# Substitutions in a minibinder against a DUF3617 protein

The target is a DUF3617 domain-containing protein from Burkholderiales.

Target sequence: MKLKTTLAALLCIGTAHAQTQPGPRIEAGLWEINMSLKSQSGKAEMAMREAQAYIARLPPDQRKQVEQMMAQQGVKLGDKTSSVQACISKEDAERGQIPQQAGDCTQQVLDKSASSMKVKFSCATNPPAAGEALVEFQSPTAYTSRGIVDTVVMGQNERVTVDQTGRWLSADCGSVRPLGK

Starting binder: NSFASFQQGFAKIFDFLFKPIREEKKKDDDDDDDEDEEEAEKLLKKLEAAFHIISIQMFFAQNILYIIQNSQ

Predicted complex (target, then binder):
Amino acid sequence: MKLKTTLAALLCIGTAHAQTQPGPRIEAGLWEINMSLKSQSGKAEMAMREAQAYIARLPPDQRKQVEQMMAQQGVKLGDKTSSVQACISKEDAERGQIPQQAGDCTQQVLDKSASSMKVKFSCATNPPAAGEALVEFQSPTAYTSRGIVDTVVMGQNERVTVDQTGRWLSADCGSVRPLGK
Amino acid sequence: NSFASFQQGFAKIFDFLFKPIREEKKKDDDDDDDEDEEEAEKLLKKLEAAFHIISIQMFFAQNILYIIQNSQ
Repeated sequence: MKLKTTLAALLCIGTAHAQTQPGPRIEAGLWEINMSLKSQSGKAEMAMREAQAYIARLPPDQRKQVEQMMAQQGVKLGDKTSSVQACISKEDAERGQIPQQAGDCTQQVLDKSASSMKVKFSCATNPPAAGEALVEFQSPTAYTSRGIVDTVVMGQNERVTVDQTGRWLSADCGSVRPLGK
Repeated sequence: NSFASFQQGFAKIFDFLFKPIREEKKKDDDDDDDEDEEEAEKLLKKLEAAFHIISIQMFFAQNILYIIQNSQ
């Protein structure tokens, strides 16, 4: 009653190094991320519109200062879509591990291939947020994603869809800095 | 770490923008209509919701890029 394990040992040698799929590769530098958001009730979209209206009604000096502070964080608000610019250093692009903790949030890669990634996340913010995103990479300079997020908006449970398209702009980030200057 | 730094910087923007609304609300006690206080509170809640949504969008933008883990 002796199983022939010698063939199993040969199979183990062949699989150990060829089975690890590296994640997608992206270019370091300046990226532009365009974002759109939908909610079933429309309340998230309304809140965004009313925030923009409030900023537009500020005295001109205060409005310009707020817009500059937001631009320094890489955020530009639009009526239907928002855009963010982000700078990815070569060091960050070469970093090996996804952090499990990012601010008040945790995250976990559920699935990864050369061209795609599925991520679960949970944020202990107030209100809290949790969900999943599917990311697809068209090239080292372009990706799309769709996230489905459960959160609370104005006291109501909301499911929000966040769609993003990312595109690389240049190797030089210019004056755009990562958060945490 | 990137998103943690964003959260701190974005909280400063929120405080800068909305602190005057809170301070004016405190100064308008008992002498003004309750209607003005209620309207200010409704505005604050909507602005807080908008900033919460922006933070979610930024979390996705920053963490998607940092989730990509390859070195050359």

All structures here are computed, and every statement about binding rests on a prediction, not a measurement.

1. What do M58T and N63L, both in the binder's second helix, do to binding? Prediction: The pair is expected to make little difference, so the starting design remains the parent sequence. T58 keeps the methionine's contact with target V84 and adds V75. L63 lies against target Q107 but cannot form the hydrogen bond that asparagine made. That bond may be dispensable, or the two changes may offset each other.

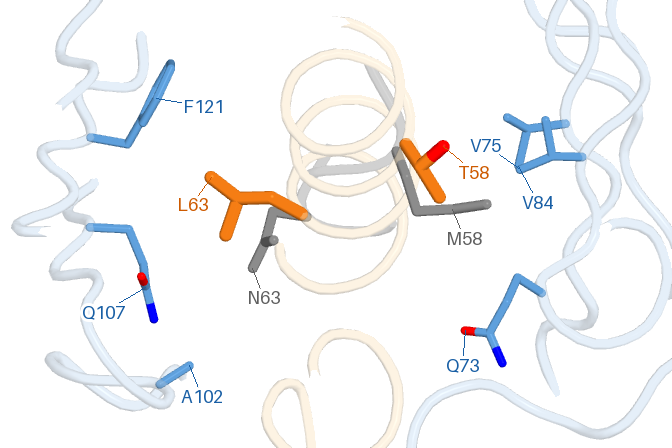
M58T and N63L near target V75, V84 and Q107, with old side chains in gray, new ones in orange and target residues in blue. These views use one predicted model apiece and draw its polar contacts as dashes; some don't hold up in repeat predictions, and the text doesn't count them.

2. How does I68V, near the end of the second helix, compare? Prediction: It is expected neither to help nor to hurt, and is not kept. Valine meets target P24, I26 and F137, as isoleucine did, and also M117. This hydrophobic patch seems to accept either branched side chain.

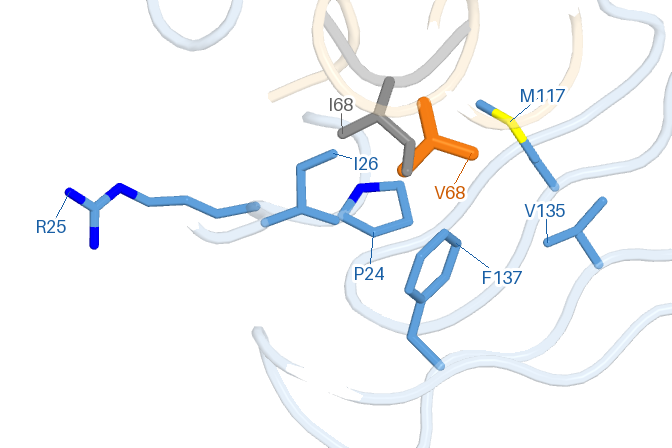
I68V beside target P24, I26, M117 and F137.

3. What follows from L43Y in the second helix together with Q72R at the binder's C-terminus? Prediction: This step is predicted to weaken binding and is discarded. Tyrosine retains the leucine's contact with target Y54. Q72 rested against target R25, whereas R72 only grazes R25, E94 and G96. Repulsion between the arginines is plausible, but neither substitution is tested alone.

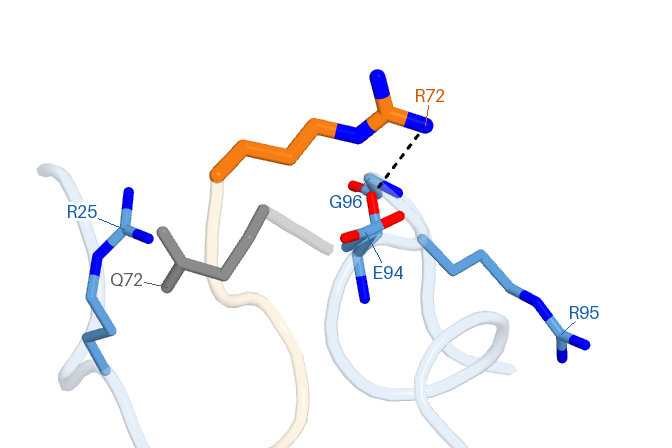
Q72R near target R25, E94 and G96, with the old binder laid onto the new pose.

4. What happens with K46I, in the second helix? Prediction: The substitution is expected to help, and the result becomes the parent sequence. Lysine touched target E50 and M154 and formed a salt bridge with E50. Isoleucine gives up the bridge, keeps both neighbors and adds target A47. Exposed salt bridges often contribute little because water competes for the charges, so nonpolar packing may be worth more here.

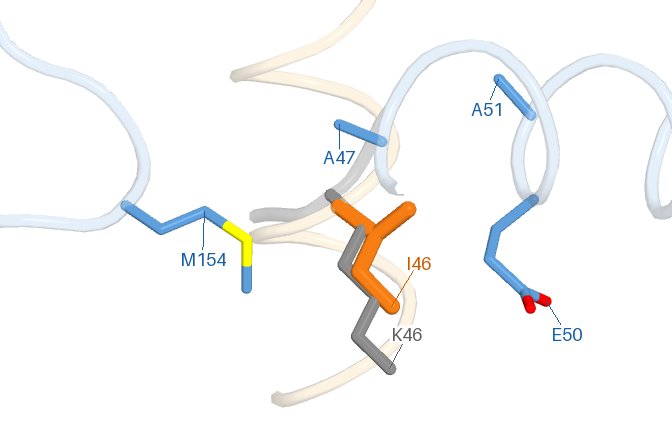
K46I among target A47, E50 and M154.

5. What is the effect of Q72N at the C-terminus? Prediction: Weaker binding is predicted, so Q72 stays. In this parent sequence, glutamine lies against target R25 and hydrogen-bonds to the backbone of P24. Asparagine, one carbon shorter, loses the bond and makes only glancing contacts, including with target G23 and R25. The lost anchoring may explain the cost.

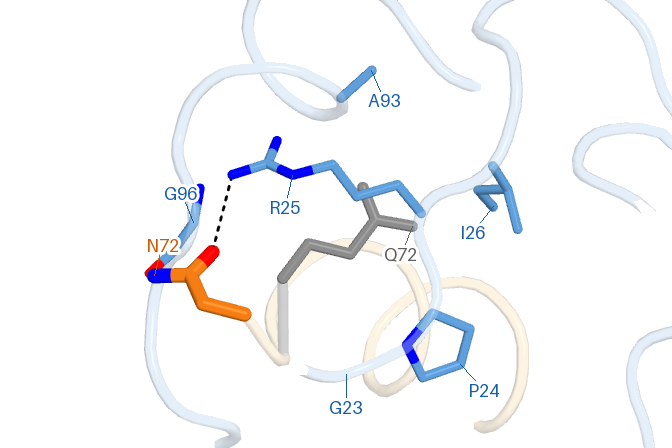
Q72N near target G23, P24 and R25.

6. How does L65R, in the second helix, fare? Prediction: Binding is expected to stay about level, and the parent sequence stands. Leucine sits among target W31, I33, I88 and Y143. Of these, arginine keeps only I88, but it forms a salt bridge with target D92. The charge pair may compensate for the lost hydrophobic contact.

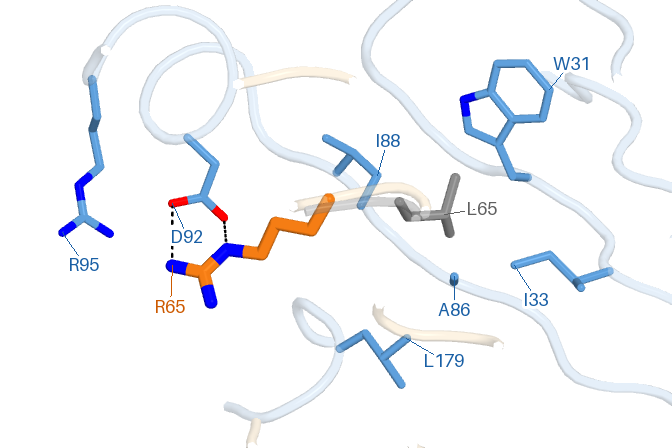
L65R with target W31, I33, I88 and D92.

7. What comes of F16M in the first helix and F60W in the second? Prediction: Together they are expected to hurt, and both are dropped. M16 keeps target Q65, V66 and M69 but loses Q62. W60 retains target F121, A133 and V149, loses V162, and reaches E132, G147 and Q164. The larger ring may fit poorly against these strands, though the methionine could equally be responsible.

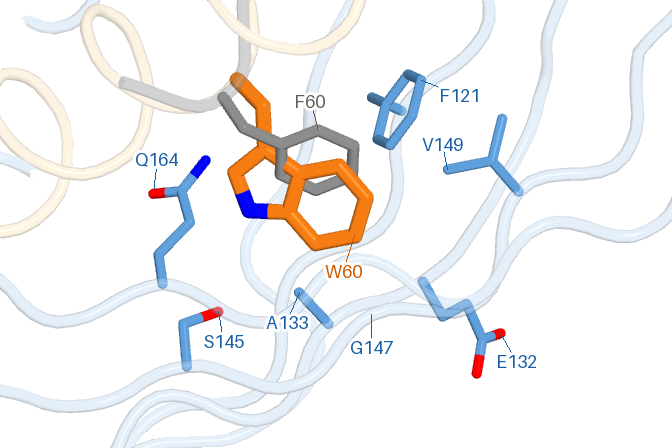
F60W against target F121, E132, A133, G147, V149 and Q164.

8. Do K45L and Y66G, both in the second helix, alter binding? Prediction: No clear change is expected, and neither is adopted. Position 45 only brushes target M154 with either side chain. Y66 leaned on target P99, while glycine makes only faint contact with I98, Q100 and L179. Binder Q69 meanwhile gains a hydrogen bond to the backbone of target A93, which may offset the missing ring.

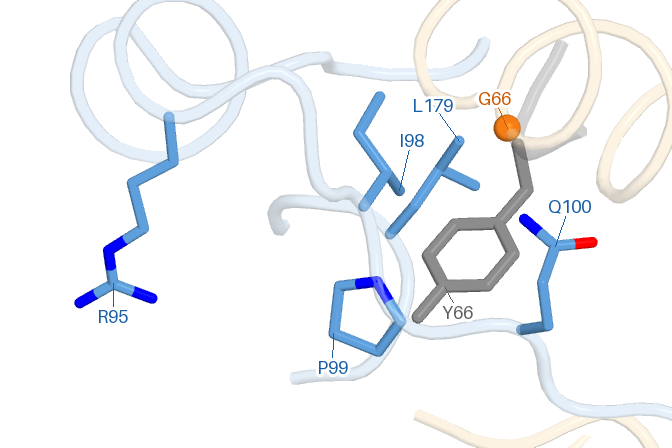
Y66G near target I98, P99, Q100 and L179.

9. What do F3L and P20I, both in the first helix, bring? Prediction: The pair is predicted to strengthen binding and joins K46I in the parent sequence. F3 touched target A102, whereas L3 settles against C123 and T125. P20 was only loosely near target Y54 and Q62, while I20 rests on Q62. Binder F10 also gains target Q73 and V75. Replacing proline may steady the helix, but the credit cannot be divided between the substitutions.

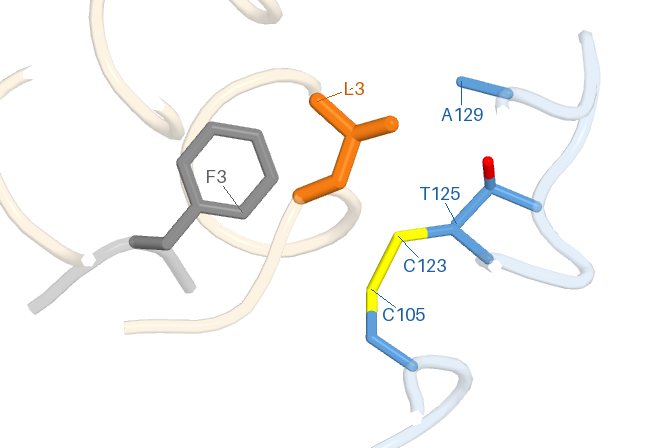
F3L near target C123 and T125, with the old binder laid onto the new pose.

10. What results from L43R and I54W in the second helix? Prediction: Expected binding is much as before, so neither carries forward. R43 still meets target Y54. W54 keeps the isoleucine's contacts with target M48 and L77, loses V75, adds A51, Q52 and G78, and hydrogen-bonds to S82 and the G78 backbone. Binder L3, however, loses target C123 and T125. Local gains may be balanced by losses elsewhere.

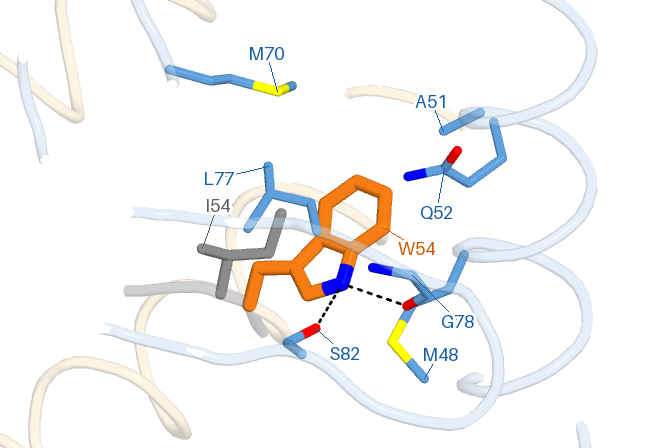
I54W among target M48, A51, Q52, L77, G78 and S82.

11. How does the design respond to F10T in the first helix and I67S in the second? Prediction: These are expected to leave binding roughly unchanged and are set aside. F10 touched target Q73 and V75, but threonine finds no lasting partner. S67 exchanges the isoleucine's contacts with target I98 and V119 for M117. Binder Q62 gains a hydrogen bond to the backbone of target L179, yet the contacts do not really explain why shrinking both hydrophobic side chains is tolerated.

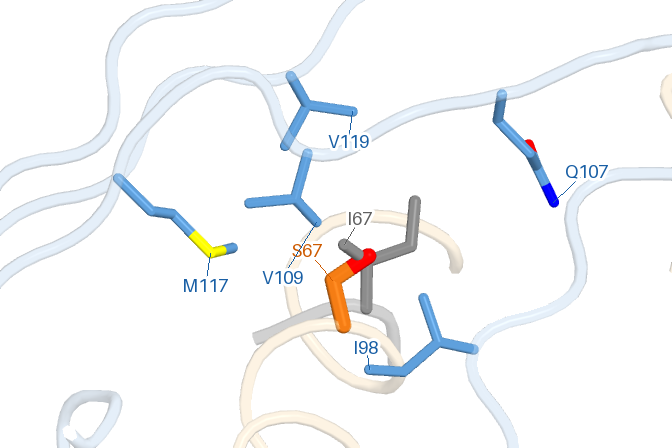
I67S near target I98, M117 and V119.

12. What does Q57R do in the middle of the second helix? Prediction: It is predicted to have little effect, and Q57 remains. Both side chains hydrogen-bond to target S82, while the neighboring contact shifts from target M35 to L37. A long hydrogen-bond donor of either kind appears to serve.

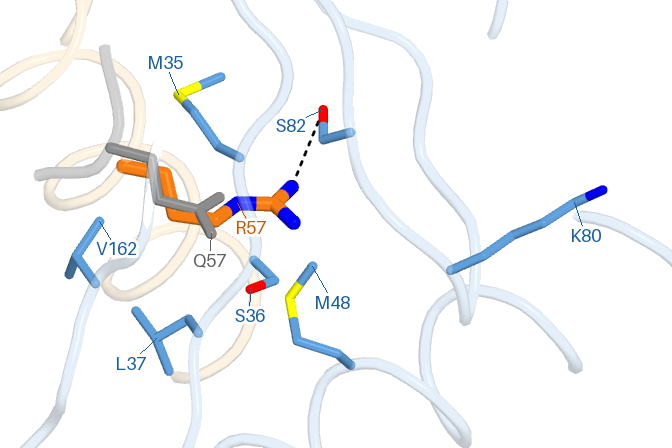
Q57R with target M35, L37 and S82.

13. What about Q62H and Q69V, both in the second helix? Prediction: Stronger binding is predicted, and both enter the parent sequence. H62 touches target L179, as glutamine did. Q69 lay against target I26 and A93, whereas V69 nestles against I88, G96 and I98. Binder Y66 also trades target D92 for a hydrogen bond to Q100. Valine plausibly suits its nonpolar neighbors, although this step does not separate it from the histidine.

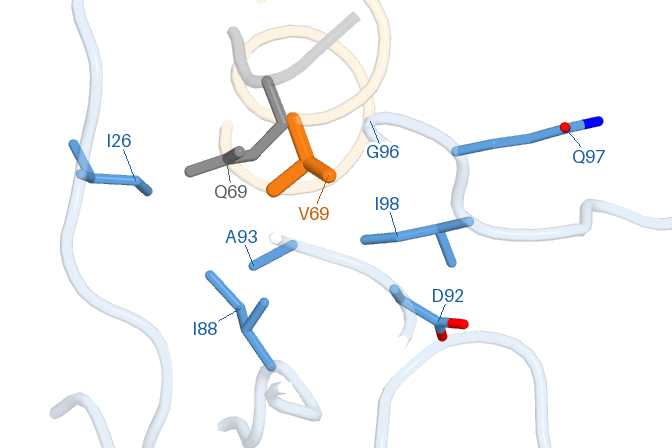
Q69V among target I26, I88, A93, G96 and I98.

14. How does S71H, at the end of the second helix, affect binding? Prediction: Neither gain nor loss is expected, and serine stays. Histidine keeps the hydrogen bond from the binder's backbone to target K112 and adds contacts with V109 and M117. However, the backbone hydrogen bond with target G23 disappears, and binder I67 loses M117. This looks like an even exchange.

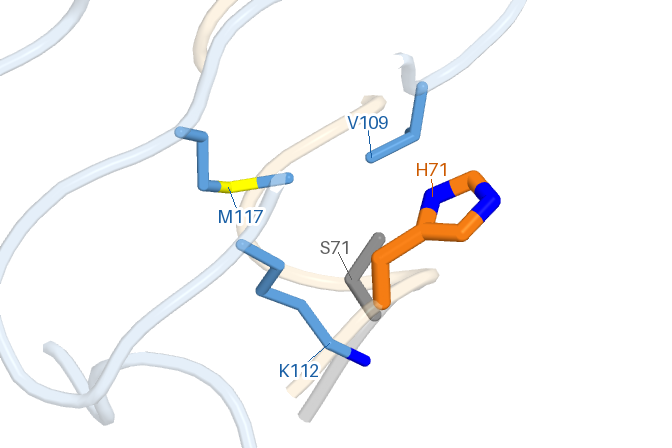
S71H beside target V109, K112 and M117.

15. What if S71H is combined with I54L, earlier in the same helix? Prediction: The combination is expected to match the parent sequence and is not retained. H71 makes the same contacts as in step 14. L54 holds target M48 and L77 but loses V75. Isoleucine, leucine and tryptophan all reach M48 and L77, suggesting some freedom in hydrophobic shape here.

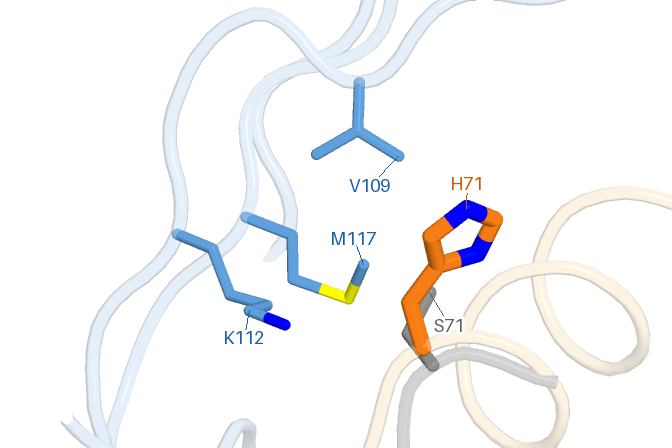
S71H, from the design also carrying I54L, near target V109, K112 and M117.

16. What is the outcome of F16Y in the first helix with Q72N at the C-terminus? Prediction: Little change in binding is expected, and the parent sequence holds. Y16 preserves the ring's contacts with target Q65, V66 and M69. N72 leaves target R25 for G23 and hydrogen-bonds to the P24 backbone, while binder S71 loses its backbone bond with G23. Asparagine lacked the P24 bond in step 5, so its effect may depend on how the surrounding sequence positions the terminus.

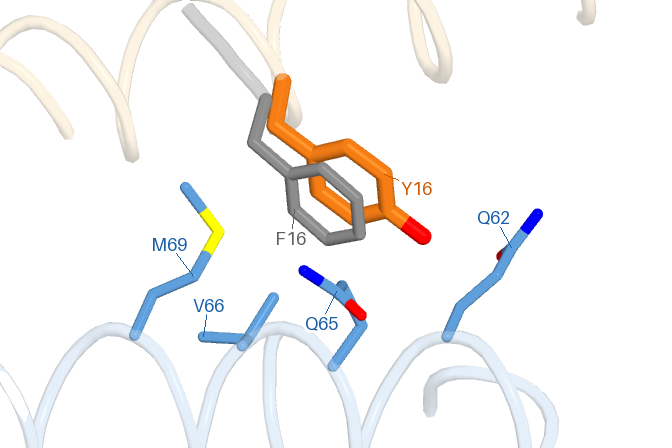
F16Y against target Q65, V66 and M69.

17. Where does I46F, in the second helix, leave the design? Prediction: The substitution is expected to be neutral and is not kept. Phenylalanine retains the isoleucine's contacts with target M46, A47 and E50 and adds M154. Nearby, binder L47 loses target Y54 and binder A50 loses target A47. Nonpolar character seems useful here, with no further reward for bulk.

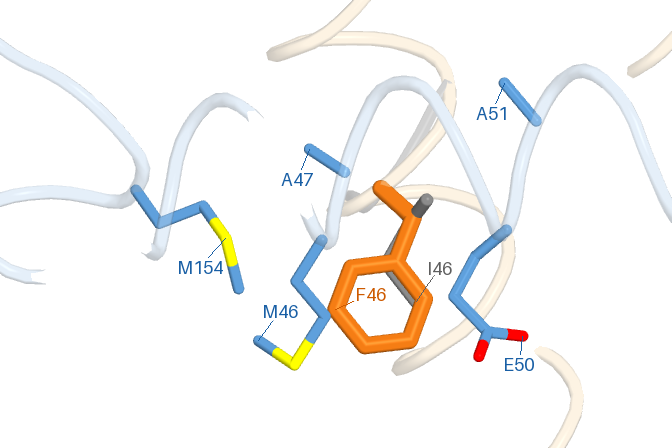
I46F among target M46, A47, E50 and M154.

The best design comes from step 13 and carries F3L, P20I, K46I, Q62H and Q69V. It is predicted to bind far more strongly than the starting binder, and its interface is modelled with confidence.

Final binder: NSLASFQQGFAKIFDFLFKIIREEKKKDDDDDDDEDEEEAEKLLKILEAAFHIISIQMFFAHNILYIIVNSQ

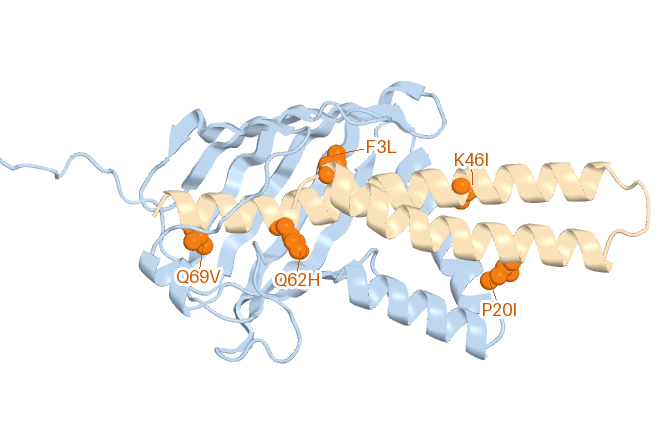
The final complex, with the target in pale blue, the binder in pale orange and side chains that differ from the start as orange spheres.

For this target, the predictions favor a long, largely hydrophobic second helix. Binder I53 and I54 meet target M48, F59 and F60 meet target F121, I64 and L65 meet target Y143, and I68 meets target I26 and F137. Binder H52, Q57 and N63 add hydrogen bonds. In the first helix, I13, F16 and L17 cover target V66, M69 and M70. Several of these positions are never varied, so their importance is inferred from contacts alone.

The clearest predicted preference is for a hydrophobic side chain over lysine at binder position 46, even at the cost of a salt bridge. The predictions also favor L3 with I20, and H62 with V69, each supported only as a pair. Position 54 accepts varied hydrophobic side chains, 57 glutamine or arginine, and 68 isoleucine or valine. Leucine at 65 can give way to an arginine that reaches target D92.

The predictions favor keeping glutamine at 72, since asparagine is harmful or neutral depending on context. They argue against combining Y43 with R72, or M16 with W60. Larger side chains at 46, 54 and 71 reach new neighbors without a predicted gain, so added contact is best weighed against what the rest of the binder gives up.